# A two-helix minibinder against FlgN

A methionine stood out on the helical binding site of FlgN from Pirellulaceae, because both helices of a 64-residue minibinder gathered around it. From there, a nonpolar strip edged with polar and charged side chains ran along the target.

Target sequence: MATIAELEQTIDTRHQQLTVLLELTTQQEATIEQGHMNELMRILGVKQRLIEEFVSLSDQFKRDFDSFATRPSFSDVYRERNEACNSMHQELLAREAKCQETLTTSRDEIGEQLVRGDGARRAAAGYGGSTKPRPQGGGLDLSSDA

Starting binder: MKIIKKYLKFIIKFFKYFRKFLKLLLKGFNNGDDPEEIIKELRKTVKKLKKEFKETVKEFKEKK

That methionine was target M41. Every structure and binding verdict here came from computation, with no experiment behind it. Each trial made a pair of substitutions in the baseline, meaning the best design so far, and was compared with it.

## Helix 1 and its flanking contacts

Trial 1 combined L8Q with F14Q and was predicted to be tolerated, leaving the baseline unchanged. On helix 1, binder L8 had rested against target L103, S106 and R107, whereas Q8 met R107 and I110. Binder Q14 kept the phenylalanine's contact with target L44 but lost Q48. Both positions apparently had room for a neutral polar side chain.

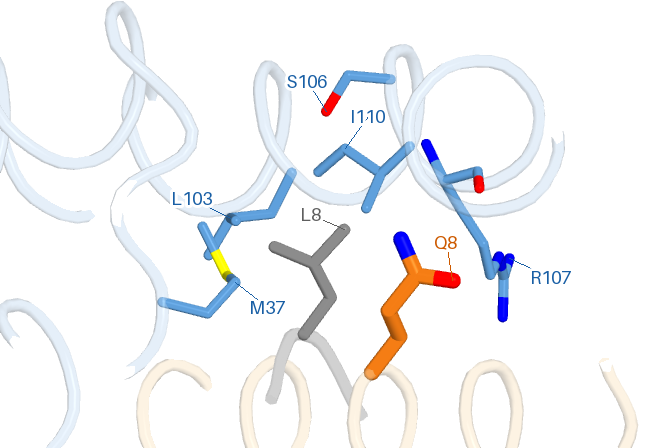
Binder L8Q is shown with the old side chain gray, the new one orange, and target residues including L103, S106, R107 and I110 blue. Each close-up shows one of several predicted models, with close polar atoms joined by dashes; the discussion ignores those that don't recur across predictions.

Trial 2, L8E with L22R, scored far below the baseline. Binder L22 had sat against target L92 and L93, and L8 beside target R107. The variant could not be placed reliably, so its new contacts were unknown. Pushing a charge against two leucines was a plausible cause, though L8E could have contributed.

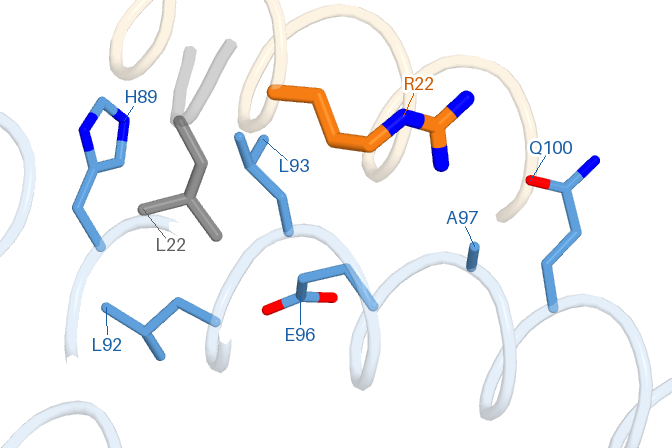
Binder L22R is shown near target H89, L92, L93 and E96.

Y7F and F60T, in trial 3, were expected to make little difference and were not kept. Binder Y7 on helix 1 and F60 on helix 2 had both touched target M41. Afterwards F7 lay against target M37, and T60 had no consistent partner, suggesting that these outer contacts with the methionine were dispensable.

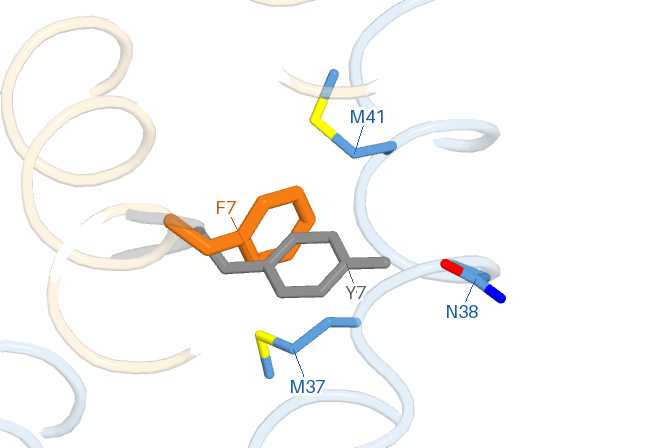
Binder Y7F is shown beside target M37, N38 and M41.

Trial 4 paired L8R with L25F, for a predicted loss. Binder R8 formed a hydrogen bond to the backbone of target L103 but brought its positive charge close to R107. Binder F25 kept target H89 and exchanged F54 for S58. The binder also shifted, pulling its I12 away from target L103, T104 and R107. Charge repulsion, the larger ring or both may have driven that movement.

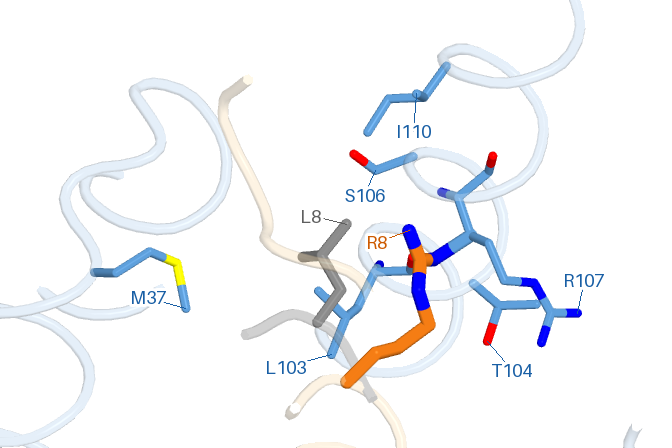
Binder L8R is shown among target L103, S106, R107 and I110.

In trial 5, F18K and L26N were predicted to be severely damaging. Binder F18 had lain against target K47, I51 and E96, and L26 against target N86 and H89. No trustworthy arrangement emerged for the variant. Removing two nonpolar side chains from the binding face probably cost too much packing, but their shares could not be separated.

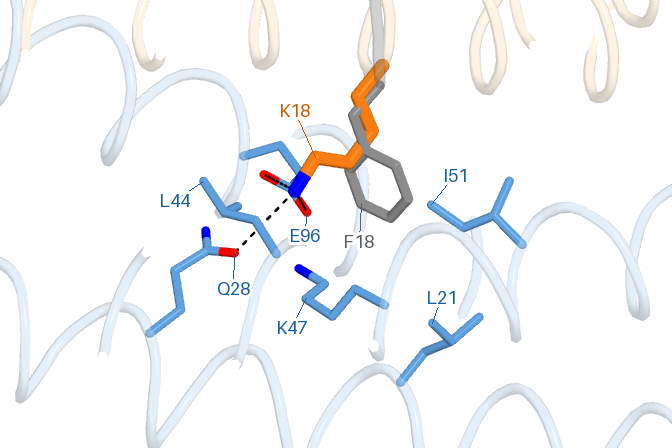
Binder F18K is shown with target L21, K47, I51 and E96.

Trial 6 introduced L26F and V46L, and the result was expected to be a weaker binder. Binder F26 added target Q90 to N86 and H89, while position 46 on helix 2 left target I51 for L44, G45 and Q48. Binder F29 lost target F61, and binder N30 lost its hydrogen bond to target N86. The extra bulk seemed to unsettle existing contacts.

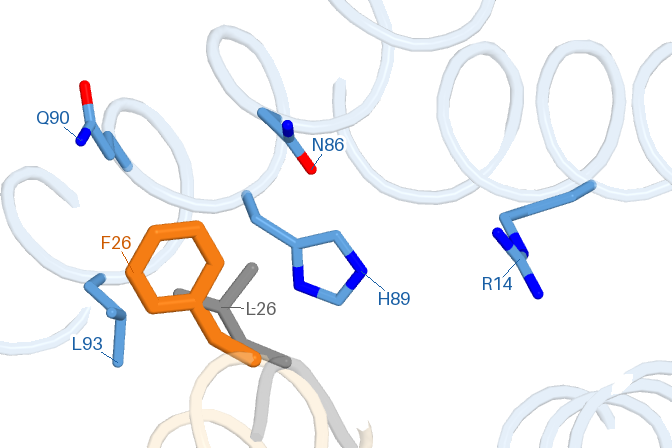
Binder L26F is shown near target N86, H89 and Q90.

## Along the strip from target M41 to F61

Trial 7, I11F with F29W, brought a predicted gain and became the baseline. Binder F11 retained the isoleucine's contacts with target L40, M41 and L44 and also reached M37 and L103. Near the end of helix 1, W29 kept target R14 and F61 while adding T10, L57 and S58. Binder F10 also settled against target M41. The larger aromatics probably filled spare room at both ends of the strip, although neither was tested alone.

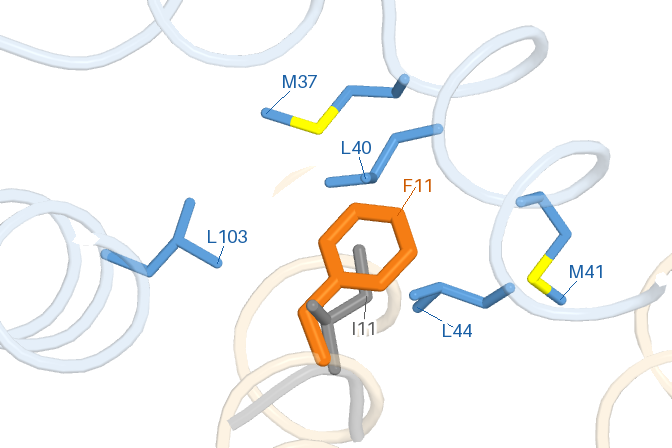
Binder I11F is shown among target M37, L40, M41, L44 and L103.

F11H and L22E, in trial 8, were expected to hurt badly. Binder F11 had occupied the target's methionine and leucine cluster, while L22 had contacted target H89, L92 and L93. The variant had no dependable placement. Both substitutions offered polar groups to largely nonpolar surroundings, which would be unlikely to repay the cost of shedding water.

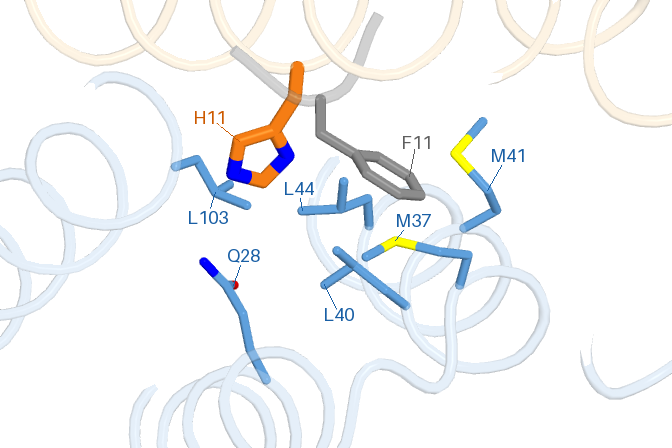
Binder F11H is shown with target M37, L40, M41, L44 and L103.

Trial 9 combined R19W with F60V and scored below the baseline. Binder R19 had lain along target E96 and A97 and hydrogen-bonded to Q100. W19 kept only A97 of these, and touched target L93 and bonded to its backbone. Binder V60 lost target M41. Since losing that contact had been tolerated in trial 3, removal of the arginine was the likelier cause.

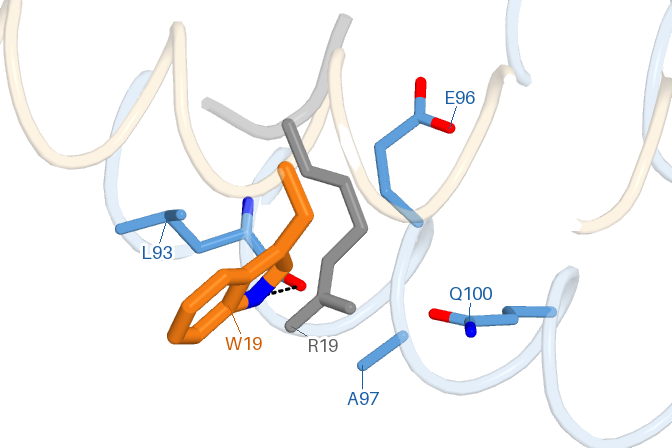
Binder R19W is shown beside target L93, E96, A97 and Q100.

In trial 10, L26Y and F53Y were predicted to be advantageous, and both were carried forward. Binder Y26 preserved the baseline leucine's contacts with target N86, H89 and Q90 and added a hydrogen bond to Q90. On helix 2, Y53 stayed against target M41, L44, G45 and Q48 and bonded to the M41 backbone. Each tyrosine added a polar interaction without sacrificing packing, which plausibly explained their joint result.

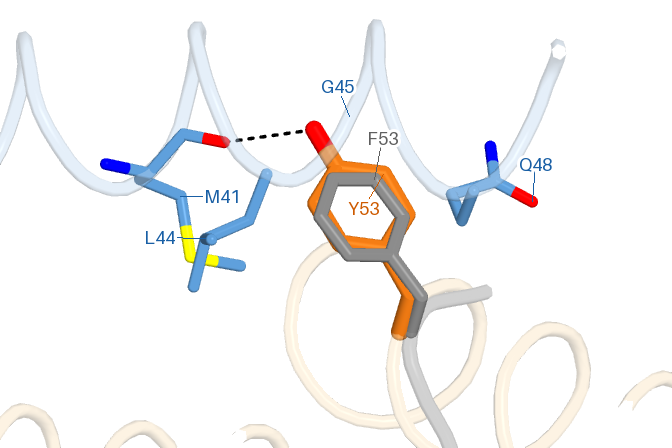
Binder F53Y is shown against target M41, L44, G45 and Q48.

## The middle of helix 1 and the start of helix 2

Trial 11, I12Q with F15S, produced a large predicted loss. Binder I12 had pressed against target L103, T104 and R107, but Q12 only grazed Q100, T104 and R107. Binder F15 had spanned target Q28, L44, E96, C99, Q100 and L103, whereas S15 held just E96, with a hydrogen bond. Binder F11 also lost target M37 and M41. The new bond apparently could not replace so much buried surface.

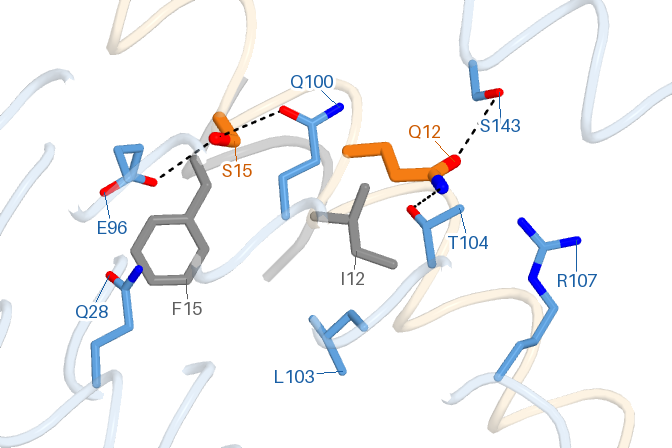
Binder F15S and I12Q are shown with target Q28, E96, Q100, L103, T104 and R107.

Trial 12 made F18I and I39M, which together were expected to hurt. In this baseline, binder F18 reached target L21, K47 and E96, while the shorter I18 met I51 and E96. On helix 2, M39 added target S58 and K62 to the existing D59 contact, and binder E36 gained a salt bridge to K62. Those additions may have been outweighed by losing the ring's reach.

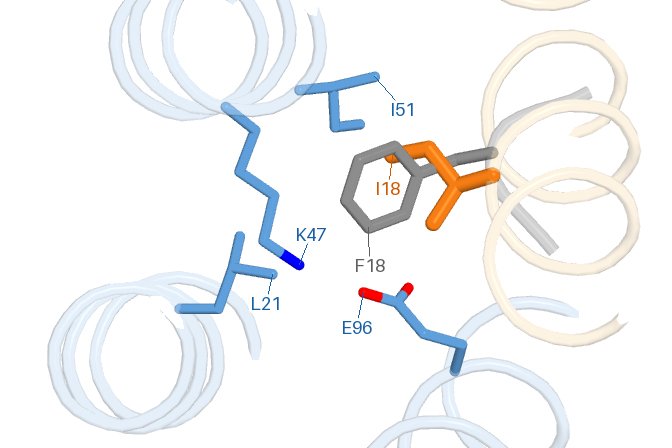
Binder F18I is shown near target L21, K47, I51 and E96.

Trial 13 paired E36D with I39M and scored about level with the baseline, which stayed in place. Neither acidic residue at binder position 36 engaged the target steadily, and M39 touched target V55 as well as D59. The methionine's tolerance here pointed to F18I as the probable problem in trial 12.

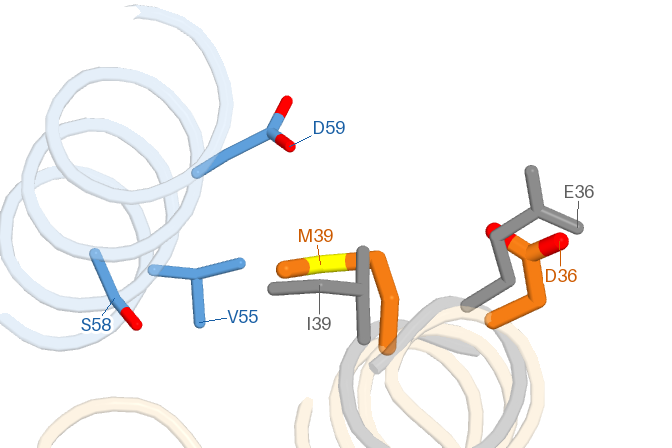
Binder I39M and E36D are shown with target V55, S58 and D59.

## The patches around target M37 and L92

With I3K and Y7K, the trial 14 design was expected to be a much weaker binder. Binder position 3 had no stable target contact before or after. Y7 had covered target M37 and M41 and hydrogen-bonded to N38, but K7 merely brushed M37 and N38. Farther along, binder F11, F18 and W29 lost target L103, L21 and L57, respectively. Replacing the ring with a charge may have loosened the whole helix, though I3K could not be excluded.

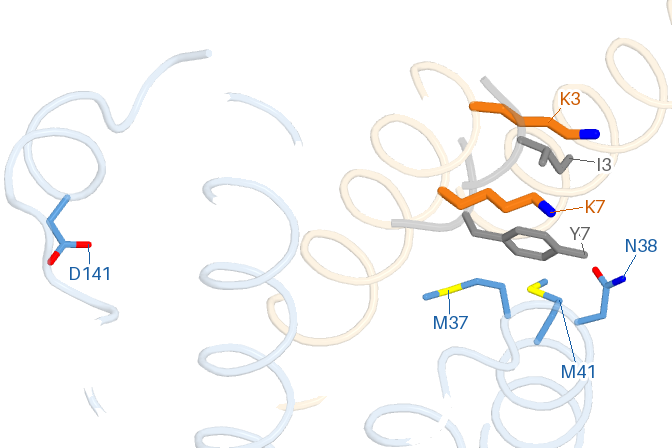
Binder Y7K and I3K are shown with target M37, N38, M41 and D141.

Trial 15, F11W with Y26S, scored far below the baseline. Binder F11 had fitted among target M37, L40, M41, L44 and L103, and Y26 had both touched and bonded to target Q90. The modelled complex was too uncertain to supply new contacts. Tryptophan may have been too large for its pocket, serine too small for its surface, or both.

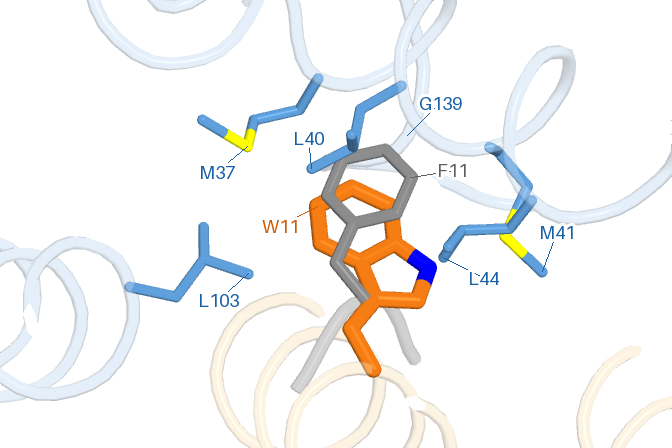
Binder F11W is shown among target M37, L40, M41, L44 and L103.

Y7F and T56S, in trial 16, were predicted to be tolerated but were not adopted. Binder F7 kept target M37 and M41 while giving up the hydrogen bond to N38, and S56 retained only a trace of the threonine's contact with M41. Together with trials 3 and 14, this suggested that the ring at position 7 mattered more than its hydroxyl.

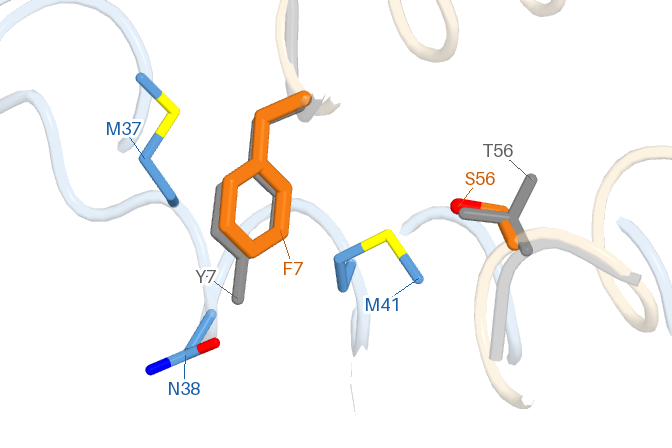
Binder Y7F and T56S are shown beside target M37, N38 and M41.

Trial 17 combined F21L with L22K and was predicted to be highly damaging. Binder F21 had covered target I51, F54 and V55, while L22 had leaned on target L92 and L93. No credible binding arrangement was obtained, as with the earlier charged replacements of L22. That pattern suggested a need for a nonpolar residue there, although each case included another substitution.

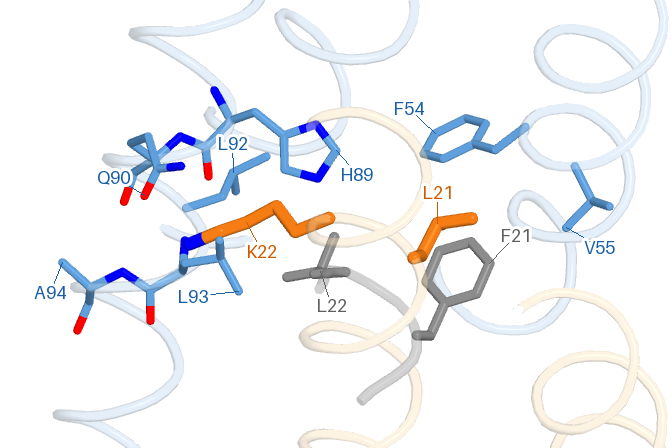
Binder L22K and F21L are shown with the variant laid onto the earlier design's pose, near target F54, V55, H89, L92 and L93.

## What FlgN wanted from a binder

The best design was the one from trial 10, carrying I11F, L26Y, F29W and F53Y. It scored far above the starting binder, and its interface was predicted with confidence.

Final binder: MKIIKKYLKFFIKFFKYFRKFLKLLYKGWNNGDDPEEIIKELRKTVKKLKKEYKETVKEFKEKK

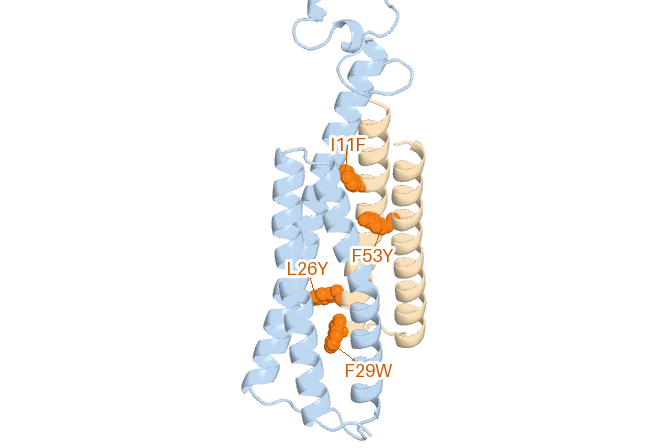
The whole final complex is shown with the target pale blue, the binder pale orange, and side chains that differ from the start as orange spheres.

The predictions favored a continuous nonpolar, largely aromatic face on binder helix 1. F11 filled the cluster around target M41, I12 and F15 covered target L103, and F18 reached target L21. F21 and L22 continued the face over target F54 and L92, and W29 completed it near target R14 and F61. Hydrogen bonds were favored when they came with packing, as from binder R19 to target Q100, binder Y26 to target Q90, and binder Y53 to the target M41 backbone. Binder position 7 accepted either tyrosine or phenylalanine, while positions 8, 14, 36, 39, 56 and 60 allowed some change.

The predictions disfavored designs with charges at binder positions 7, 8, 18 or 22, histidine or tryptophan at 11, tryptophan at 19, smaller side chains at 15 or 18, or small polar ones at 26. Added bulk was also disfavored where existing contacts gave way, as in the designs carrying F25 or L46. Because substitutions came in pairs, these preferences remained inferences, but they pointed toward rings that extended the existing packing and polar groups that added a bond without displacing it.